An arginine on a loop, at the edge of a patch of aromatic and aliphatic side chains, was the landmark of the site studied on an antibiotic biosynthesis monooxygenase from Actinomycetes. The binder was a nanobody, numbered here sequentially along its chain, as is the target. All structures and binding outcomes below came from computational prediction, and none was measured.

Target sequence: MSAKIIQYRTRREAAAENRRLVEAVLREAAQVADIQYAAFQQDDGVTFVHIVSQGSAQLTGLASFAEFQRDFDSRVEPGSRTTTTVDVLGLAVAPTPAAAPGA

Starting nanobody: QVQLVESGGGLVQPGGSLRLSCVDSRSVLSRYYPNWYRQAPGKERELVAALPTFFDPKYADSVKGRFTISRDNAKNTVYLQMRDLKPEDTAVYYCNLASFRTKRETPWGQGTQVTVSS

In the starting model, the nanobody's CDR2 loop placed Phe54 and Phe55 against the target's nonpolar patch, while its Asp56 paired with that arginine, Arg81. CDR1 and CDR3 met the target's Ala66, Gln69 and Arg70, and the framework residues Arg71 and Asn73 reached the target's Asp73. Each mutant was built on the current lead, initially this starting design, and compared with it.

## Phe100 to His

The binder's Phe100, in CDR3, rested on the target's helical residues Ala66 and Gln69. Mutated to His, it gave a design that ranked worse and could not be placed reliably on the target. A more polar ring may have been less suited to covering this surface.

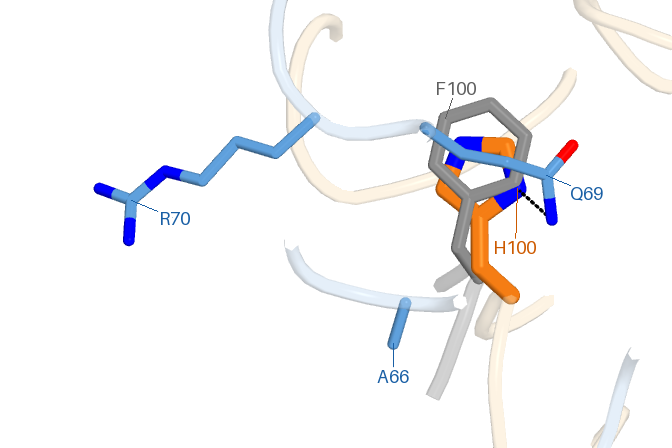
Phe100 to His beside target Ala66, Gln69 and Arg70, with the old side chain gray, the new one orange and target residues blue. Each close-up shows one of several predicted models, with close polar atoms joined by dashes; the description keeps to bonds found in a majority of the models.

## Pro57 to Trp and Lys103 to Glu

Pro57 in CDR2 only grazed the target's Arg81, and Lys103 in CDR3 lay at the margin of its Thr60. Changing them to Trp and Glu, respectively, produced a large predicted loss and no dependable binding geometry. Such light contacts did not explain it, although removing the proline's backbone restraint or reversing the lysine's charge could each have contributed.

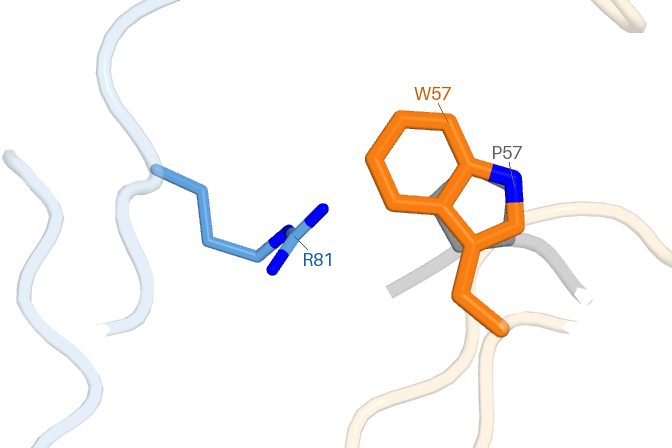
Pro57 to Trp near target Arg81, with the mutant overlaid on the earlier design's pose.

## Ser30 to Asn and Phe55 to Trp

Ser30 in CDR1, which brushed the target's Arg70 and Asp71, became Asn, while Phe55, lying against Ile6, Thr60 and Phe65, became Trp. The mutant ranked better and became the current lead.

Asn30 settled against Asp71, with a hydrogen bond between their backbones. Trp55 kept the contacts with Ile6 and Phe65, extended to Val52, Ser56 and Leu59, and hydrogen-bonded to Thr60. An indole offers a broad nonpolar face and a hydrogen-bond donor, which plausibly suited this greasy surface with its polar rim. Either mutation, or both, could have supplied the gain.

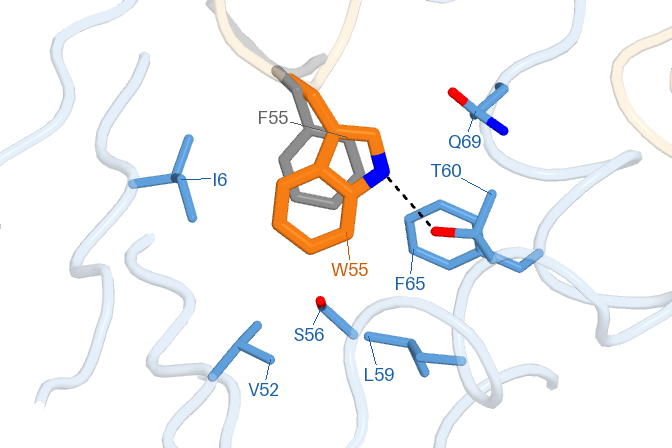
Phe55 to Trp among target Ile6, Val52, Ser56, Leu59, Thr60, Phe65 and Gln69.

## Phe100 to Leu and Arg101 to Tyr

In CDR3, Phe100 was exchanged for Leu and Arg101 for Tyr. The former had covered the target's Ala66 and Gln69, whereas the latter scarcely reached Ala66. Together the mutations were predicted to boost binding, and both were carried forward.

Leu100 still lay on Gln69, and Tyr101 leaned on Ala66 and Glu67, hydrogen-bonding to the latter. CDR2 also adjusted: Thr53 met Gln69 and Phe72 but lost its backbone bond to Arg81, and Phe54 left Tyr8 and gained a backbone bond to Gln69. Tyrosine probably covered the helix more closely than the flexible arginine had, though its share of the gain was not isolated.

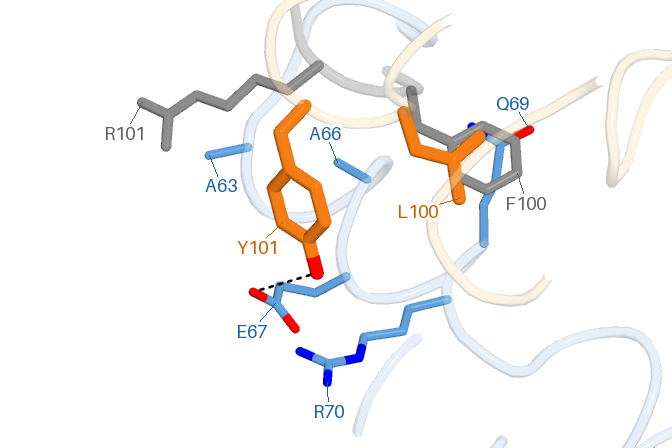
Phe100 to Leu and Arg101 to Tyr near target Ala63, Ala66, Glu67, Gln69 and Arg70.

## Arg31 to Glu and Lys103 to Val

The binder's Arg31 lay against the target's like-charged Arg70, and Lys103 now donated a hydrogen bond to the backbone of Thr60. With Glu at 31 and Val at 103, the design was a far poorer predicted binder, and its position on the target was uncertain. Offering Arg70 an opposite charge was therefore insufficient in this pairing. Valine's side chain could not have kept the bond to Thr60, which was one possible cause.

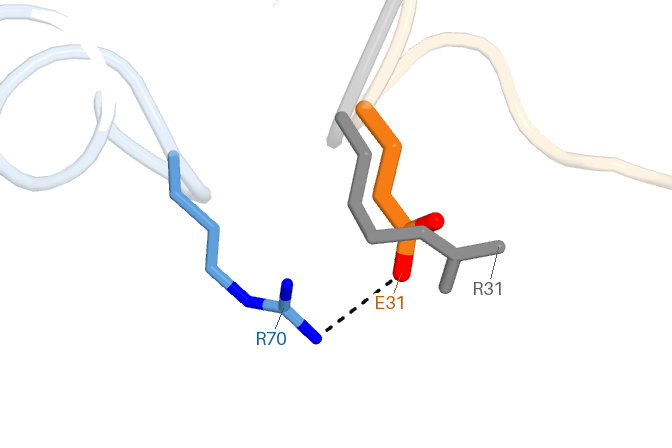
Arg31 to Glu beside target Arg70.

## Ala98 to Val

Ala98 in CDR3, which had no stable contact with the target, was enlarged to Val. The mutant ranked far worse, with no well-defined complex. The contacts offered no explanation, and any effect presumably arose within this particular nanobody's loop packing.

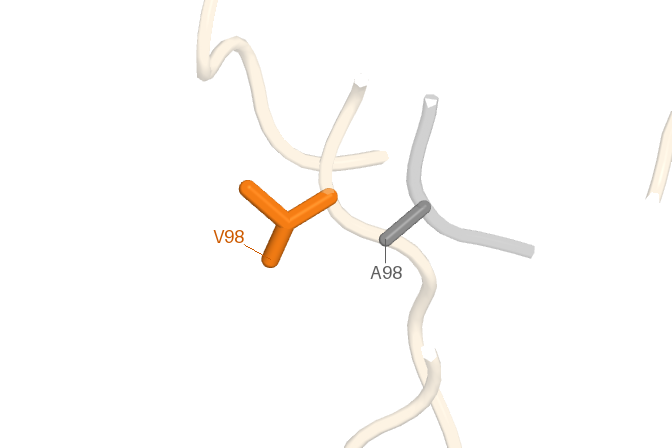
Ala98 to Val, with no target residue near enough to be drawn.

## Thr53 to Asp and Leu100 to Gly

Thr53 sat on the target's Gln69 and Phe72, and Leu100 also leaned on Gln69. Replacing them with Asp and Gly, respectively, was predicted to diminish binding sharply and left the docking unresolved. A carboxylate may have been unwelcome beside Phe72 and the target's Asp73, while glycine removed a packing side chain and could have loosened CDR3.

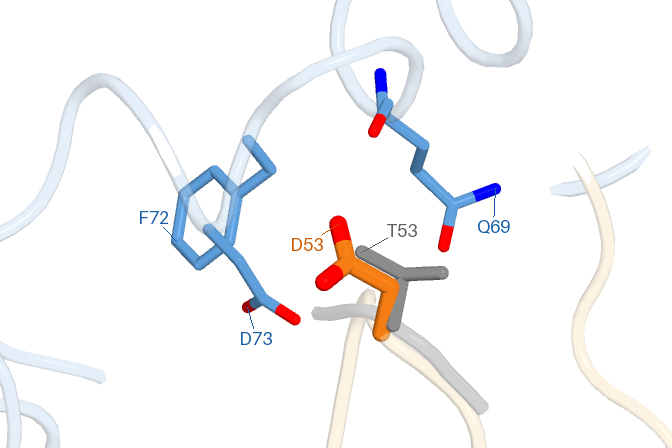
Thr53 to Asp near target Gln69, Phe72 and Asp73, superimposed on the earlier design's pose.

## Phe54 to His and Asp56 to Gln

Phe54, nestled among the target's Ile6, His50, Phe65, Phe68, Gln69 and Phe72, was mutated to His. Asp56, which formed a salt bridge with Arg81 and a hydrogen bond with Thr83, was mutated to Gln. A large predicted loss followed, and no trustworthy pose emerged. The pair made a pocket-filling ring more polar and neutralized the partner of Arg81, and either change might have sufficed.

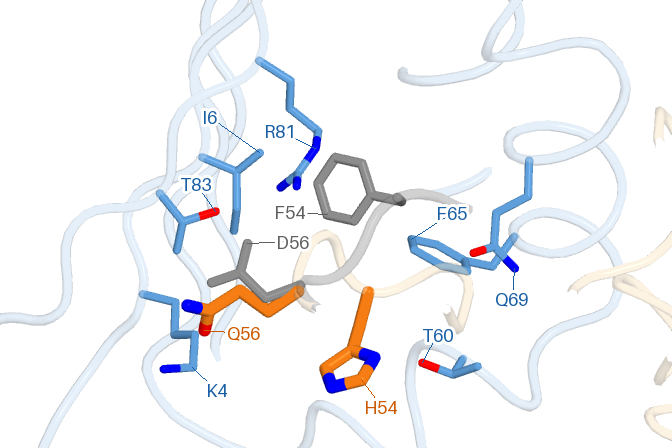
Phe54 to His and Asp56 to Gln, laid onto the earlier pose near target Lys4, Ile6, Thr60, Phe65, Gln69, Arg81 and Thr83.

## Asp56 to Tyr and Leu100 to Glu

Here Tyr replaced Asp56, the partner of the target's Arg81 and Thr83, and Glu replaced Leu100 over Gln69. This design ranked far below the current lead and lacked a reliable orientation. Tyrosine could not form the salt bridge, and glutamate put a charge where nonpolar side chains had sat. Both were plausible liabilities.

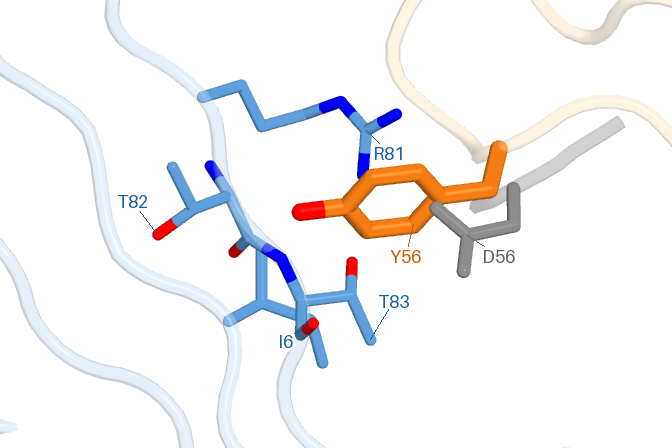
Asp56 to Tyr near target Ile6, Arg81, Thr82 and Thr83, overlaid on the earlier pose.

## Phe54 to Tyr

Mutating Phe54 to Tyr added only a hydroxyl to the ring held among the target's Phe65, Phe68, Phe72 and their neighbours. The result was a much poorer predicted binder with no credible placement. Because this mutation stood alone, it pointed directly to position 54. The pocket probably lacked either room for the hydroxyl or a partner to repay its removal from water.

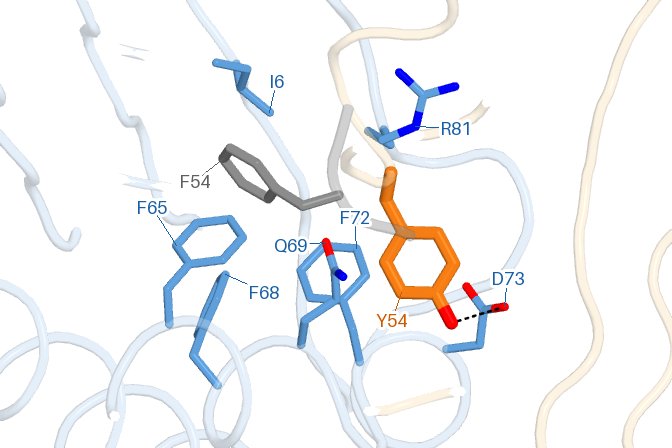
Phe54 to Tyr among target Ile6, Phe65, Phe68, Gln69, Phe72, Asp73 and Arg81.

## Thr53 to Ser

Thr53, in contact with the target's Gln69 and Phe72, was trimmed to Ser. The mutant ranked worse. Ser53 retained Phe72 but not Gln69, and the adjacent Phe54 lost its backbone bond to Gln69 while regaining Tyr8. The threonine's methyl group thus appeared to help seat CDR2 against the helix.

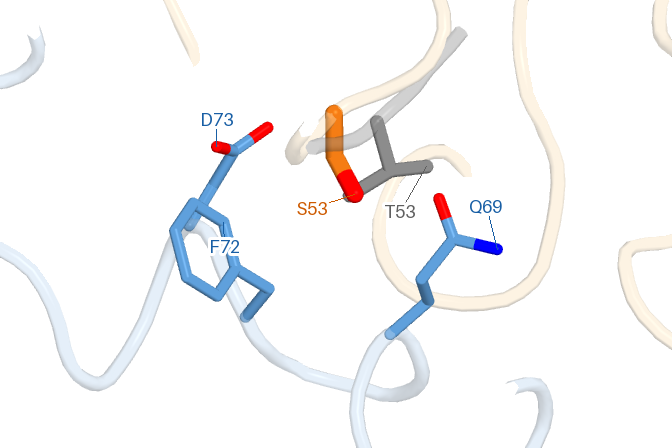
Thr53 to Ser near target Gln69, Phe72 and Asp73.

## Tyr33 to Asn

Tyr33 in CDR1 made no persistent contact with the target and was changed to Asn. This gave a predicted gain, and the mutant became the current lead.

Asn33 had no steady contact either. Elsewhere, however, the backbones of Thr53 and Trp55 hydrogen-bonded to the target's Arg81, and Leu100 reached Arg70, while the framework's Asn73 lost its bond to Asp73. The benefit seemed indirect, perhaps because a smaller residue let the neighbouring loops settle differently.

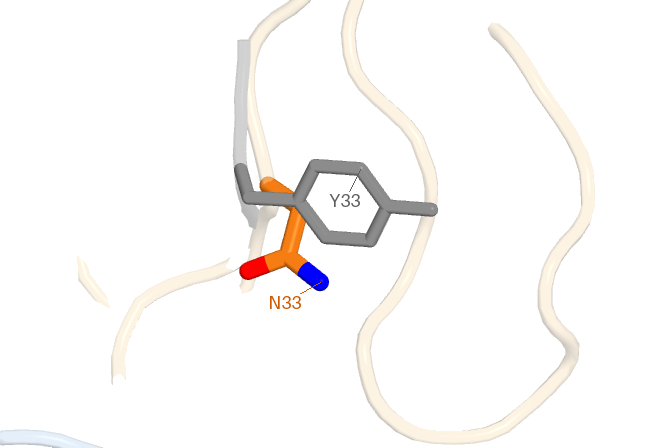
Tyr33 to Asn, with no target residue within drawing distance.

## Arg31 to Tyr and Ala98 to Val

Arg31, still close to the positive charge of the target's Arg70, became Tyr, and Ala98, still clear of the target, became Val. The combination was a better predicted binder and took over as the current lead.

Tyr31 lay against Arg70, plausibly replacing repulsion with a favorable meeting of ring and cation. Tyr101 gained a hydrogen bond to Arg70, Thr53 switched its backbone bond from Arg81 to Gln69, and Phe54 gave up Gln69 for Tyr8. Val98 remained off the interface. Its earlier large loss had evidently depended on context, since positions 31 and 33 now both differed, but whether it helped here was unknown.

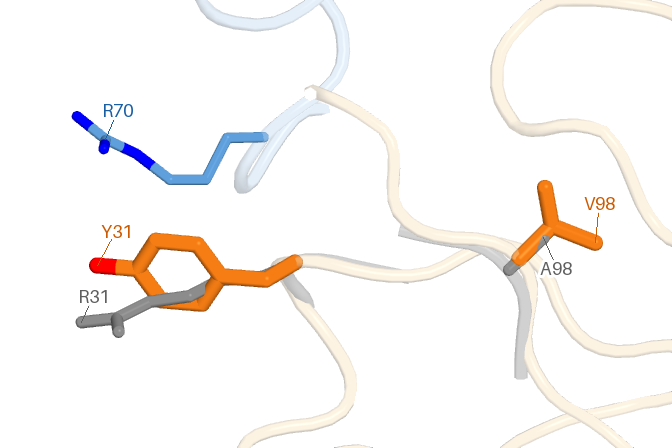
Arg31 to Tyr and Ala98 to Val, shown with target Arg70.

## Glu105 to Arg

Glu105 in CDR3, with no lasting target contact, was reversed in charge to Arg. Predicted binding was essentially unchanged, and the current lead was kept. Arg105 likewise stayed off the target, which probably explained the tolerance, although Asn30 no longer packed against Asp71.

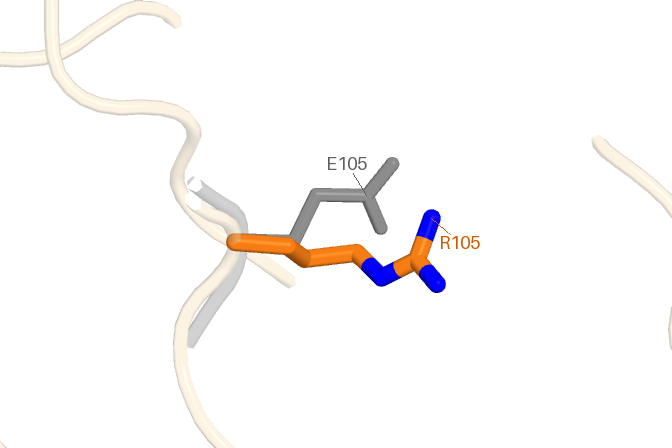
Glu105 to Arg, with no target residue close enough to appear.

## Thr53 to Leu and Asp56 to Leu

Leucine was introduced at both Thr53, which touched the target's Phe72 and bonded through its backbone to Gln69, and Asp56, which engaged Arg81 and Thr83. The mutant ranked far worse.

Leu53 lay on Gln69 with a backbone bond to Arg81 but left Phe72. Leu56 still touched Thr83, without the salt bridge or hydrogen bond. Phe54 traded Tyr8 for Gln69, Trp55 lost Ile6, and Asn30 packed less well. Nonpolar bulk apparently could not replace the polar pairing, though Leu53 may also have displaced the loop.

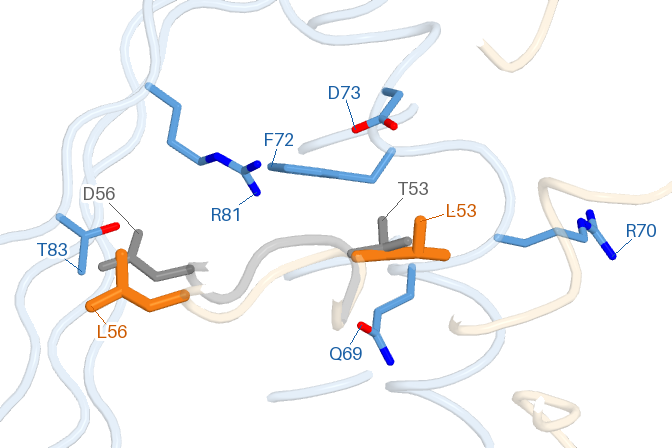
Thr53 to Leu and Asp56 to Leu near target Gln69, Arg70, Phe72, Asp73, Arg81 and Thr83.

## Asn33 to Thr and Phe54 to Glu

Asn33, just within reach of the target's Gln69, was mutated to Thr, and Phe54, in the aromatic pocket, to Glu. The predicted loss was large, and no clear binding mode remained. Burying a charge in a pocket that had disfavored even tyrosine was the likelier cause, although Thr33 was not tested separately.

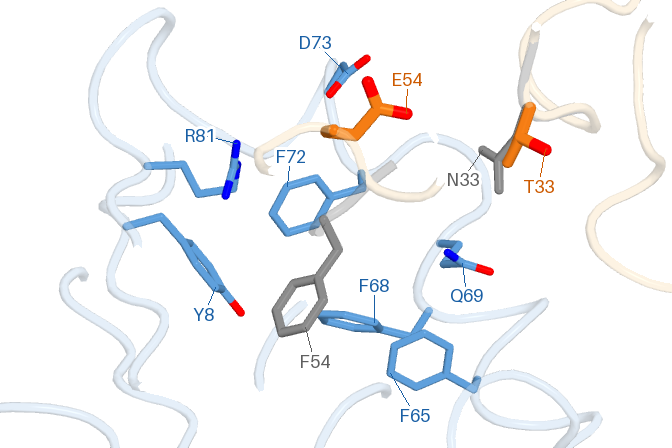
Phe54 to Glu and Asn33 to Thr, laid onto the earlier pose near target Tyr8, Phe65, Phe68, Gln69, Phe72, Asp73 and Arg81.

## Asn30 to Thr and Lys103 to Tyr

Asn30, which touched and hydrogen-bonded to the target's Asp71, became Thr, while Lys103, bonded to the backbone of Thr60, became Tyr. These mutations were predicted to diminish binding greatly.

Thr30 only skimmed Arg70 and Asp71, whereas Tyr103 preserved the bond to Thr60. In CDR2, Thr53 moved its backbone bond to Arg81, and Phe54 exchanged Tyr8 for Gln69. The weakened hold on Asp71 may have mattered, as may the loss of the lysine's charge or flexibility.

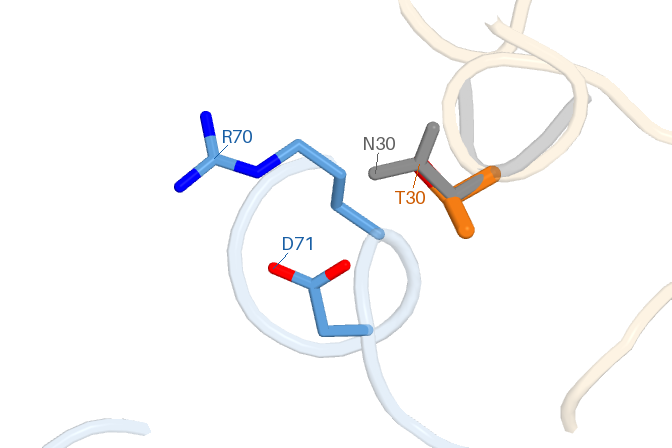
Asn30 to Thr beside target Arg70 and Asp71.

## What the predictions favored

The best design combined Asn30, Tyr31, Asn33, Trp55, Val98, Leu100 and Tyr101. It ranked far better than the start, and its interface was modelled with confidence.

Final nanobody: QVQLVESGGGLVQPGGSLRLSCVDSRSVLNYYNPNWYRQAPGKERELVAALPTFWDPKYADSVKGRFTISRDNAKNTVYLQMRDLKPEDTAVYYCNLVSLYTKRETPWGQGTQVTVSS

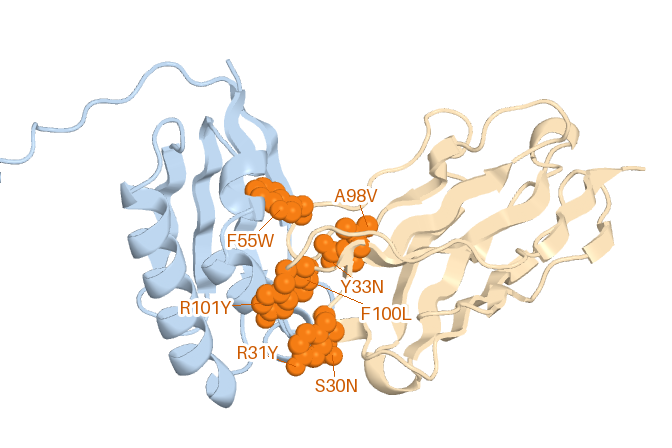
The final complex, with the target pale blue, the binder pale orange and side chains differing from the start as orange spheres.

The predictions favored an interface centred on CDR2. The binder's Phe54 supplied a wholly nonpolar ring for the pocket of the target's Ile6, Tyr8, His50, Phe65, Phe68 and Phe72. Beside it, Trp55 offered a larger ring that could bond to Thr60, Thr53 a small branched side chain against Phe72, and Asp56 a carboxylate for Arg81 and Thr83.

Around this core, the favored designs had Asn30 at the target's Asp71, a neutral aromatic at 31 against Arg70, a nonpolar residue at 100 over Gln69, Tyr101 at Glu67 and Lys103 at the Thr60 backbone. Off the interface, Asn was preferred to Tyr at 33, and Val98 depended on its surroundings.

The clearest things to avoid were added polarity at 54, His at 100 and trimming Thr53 to Ser. Every mutant lacking Asp56 or Lys103 also ranked far worse, but each carried a second mutation, so the case for keeping those residues was less direct.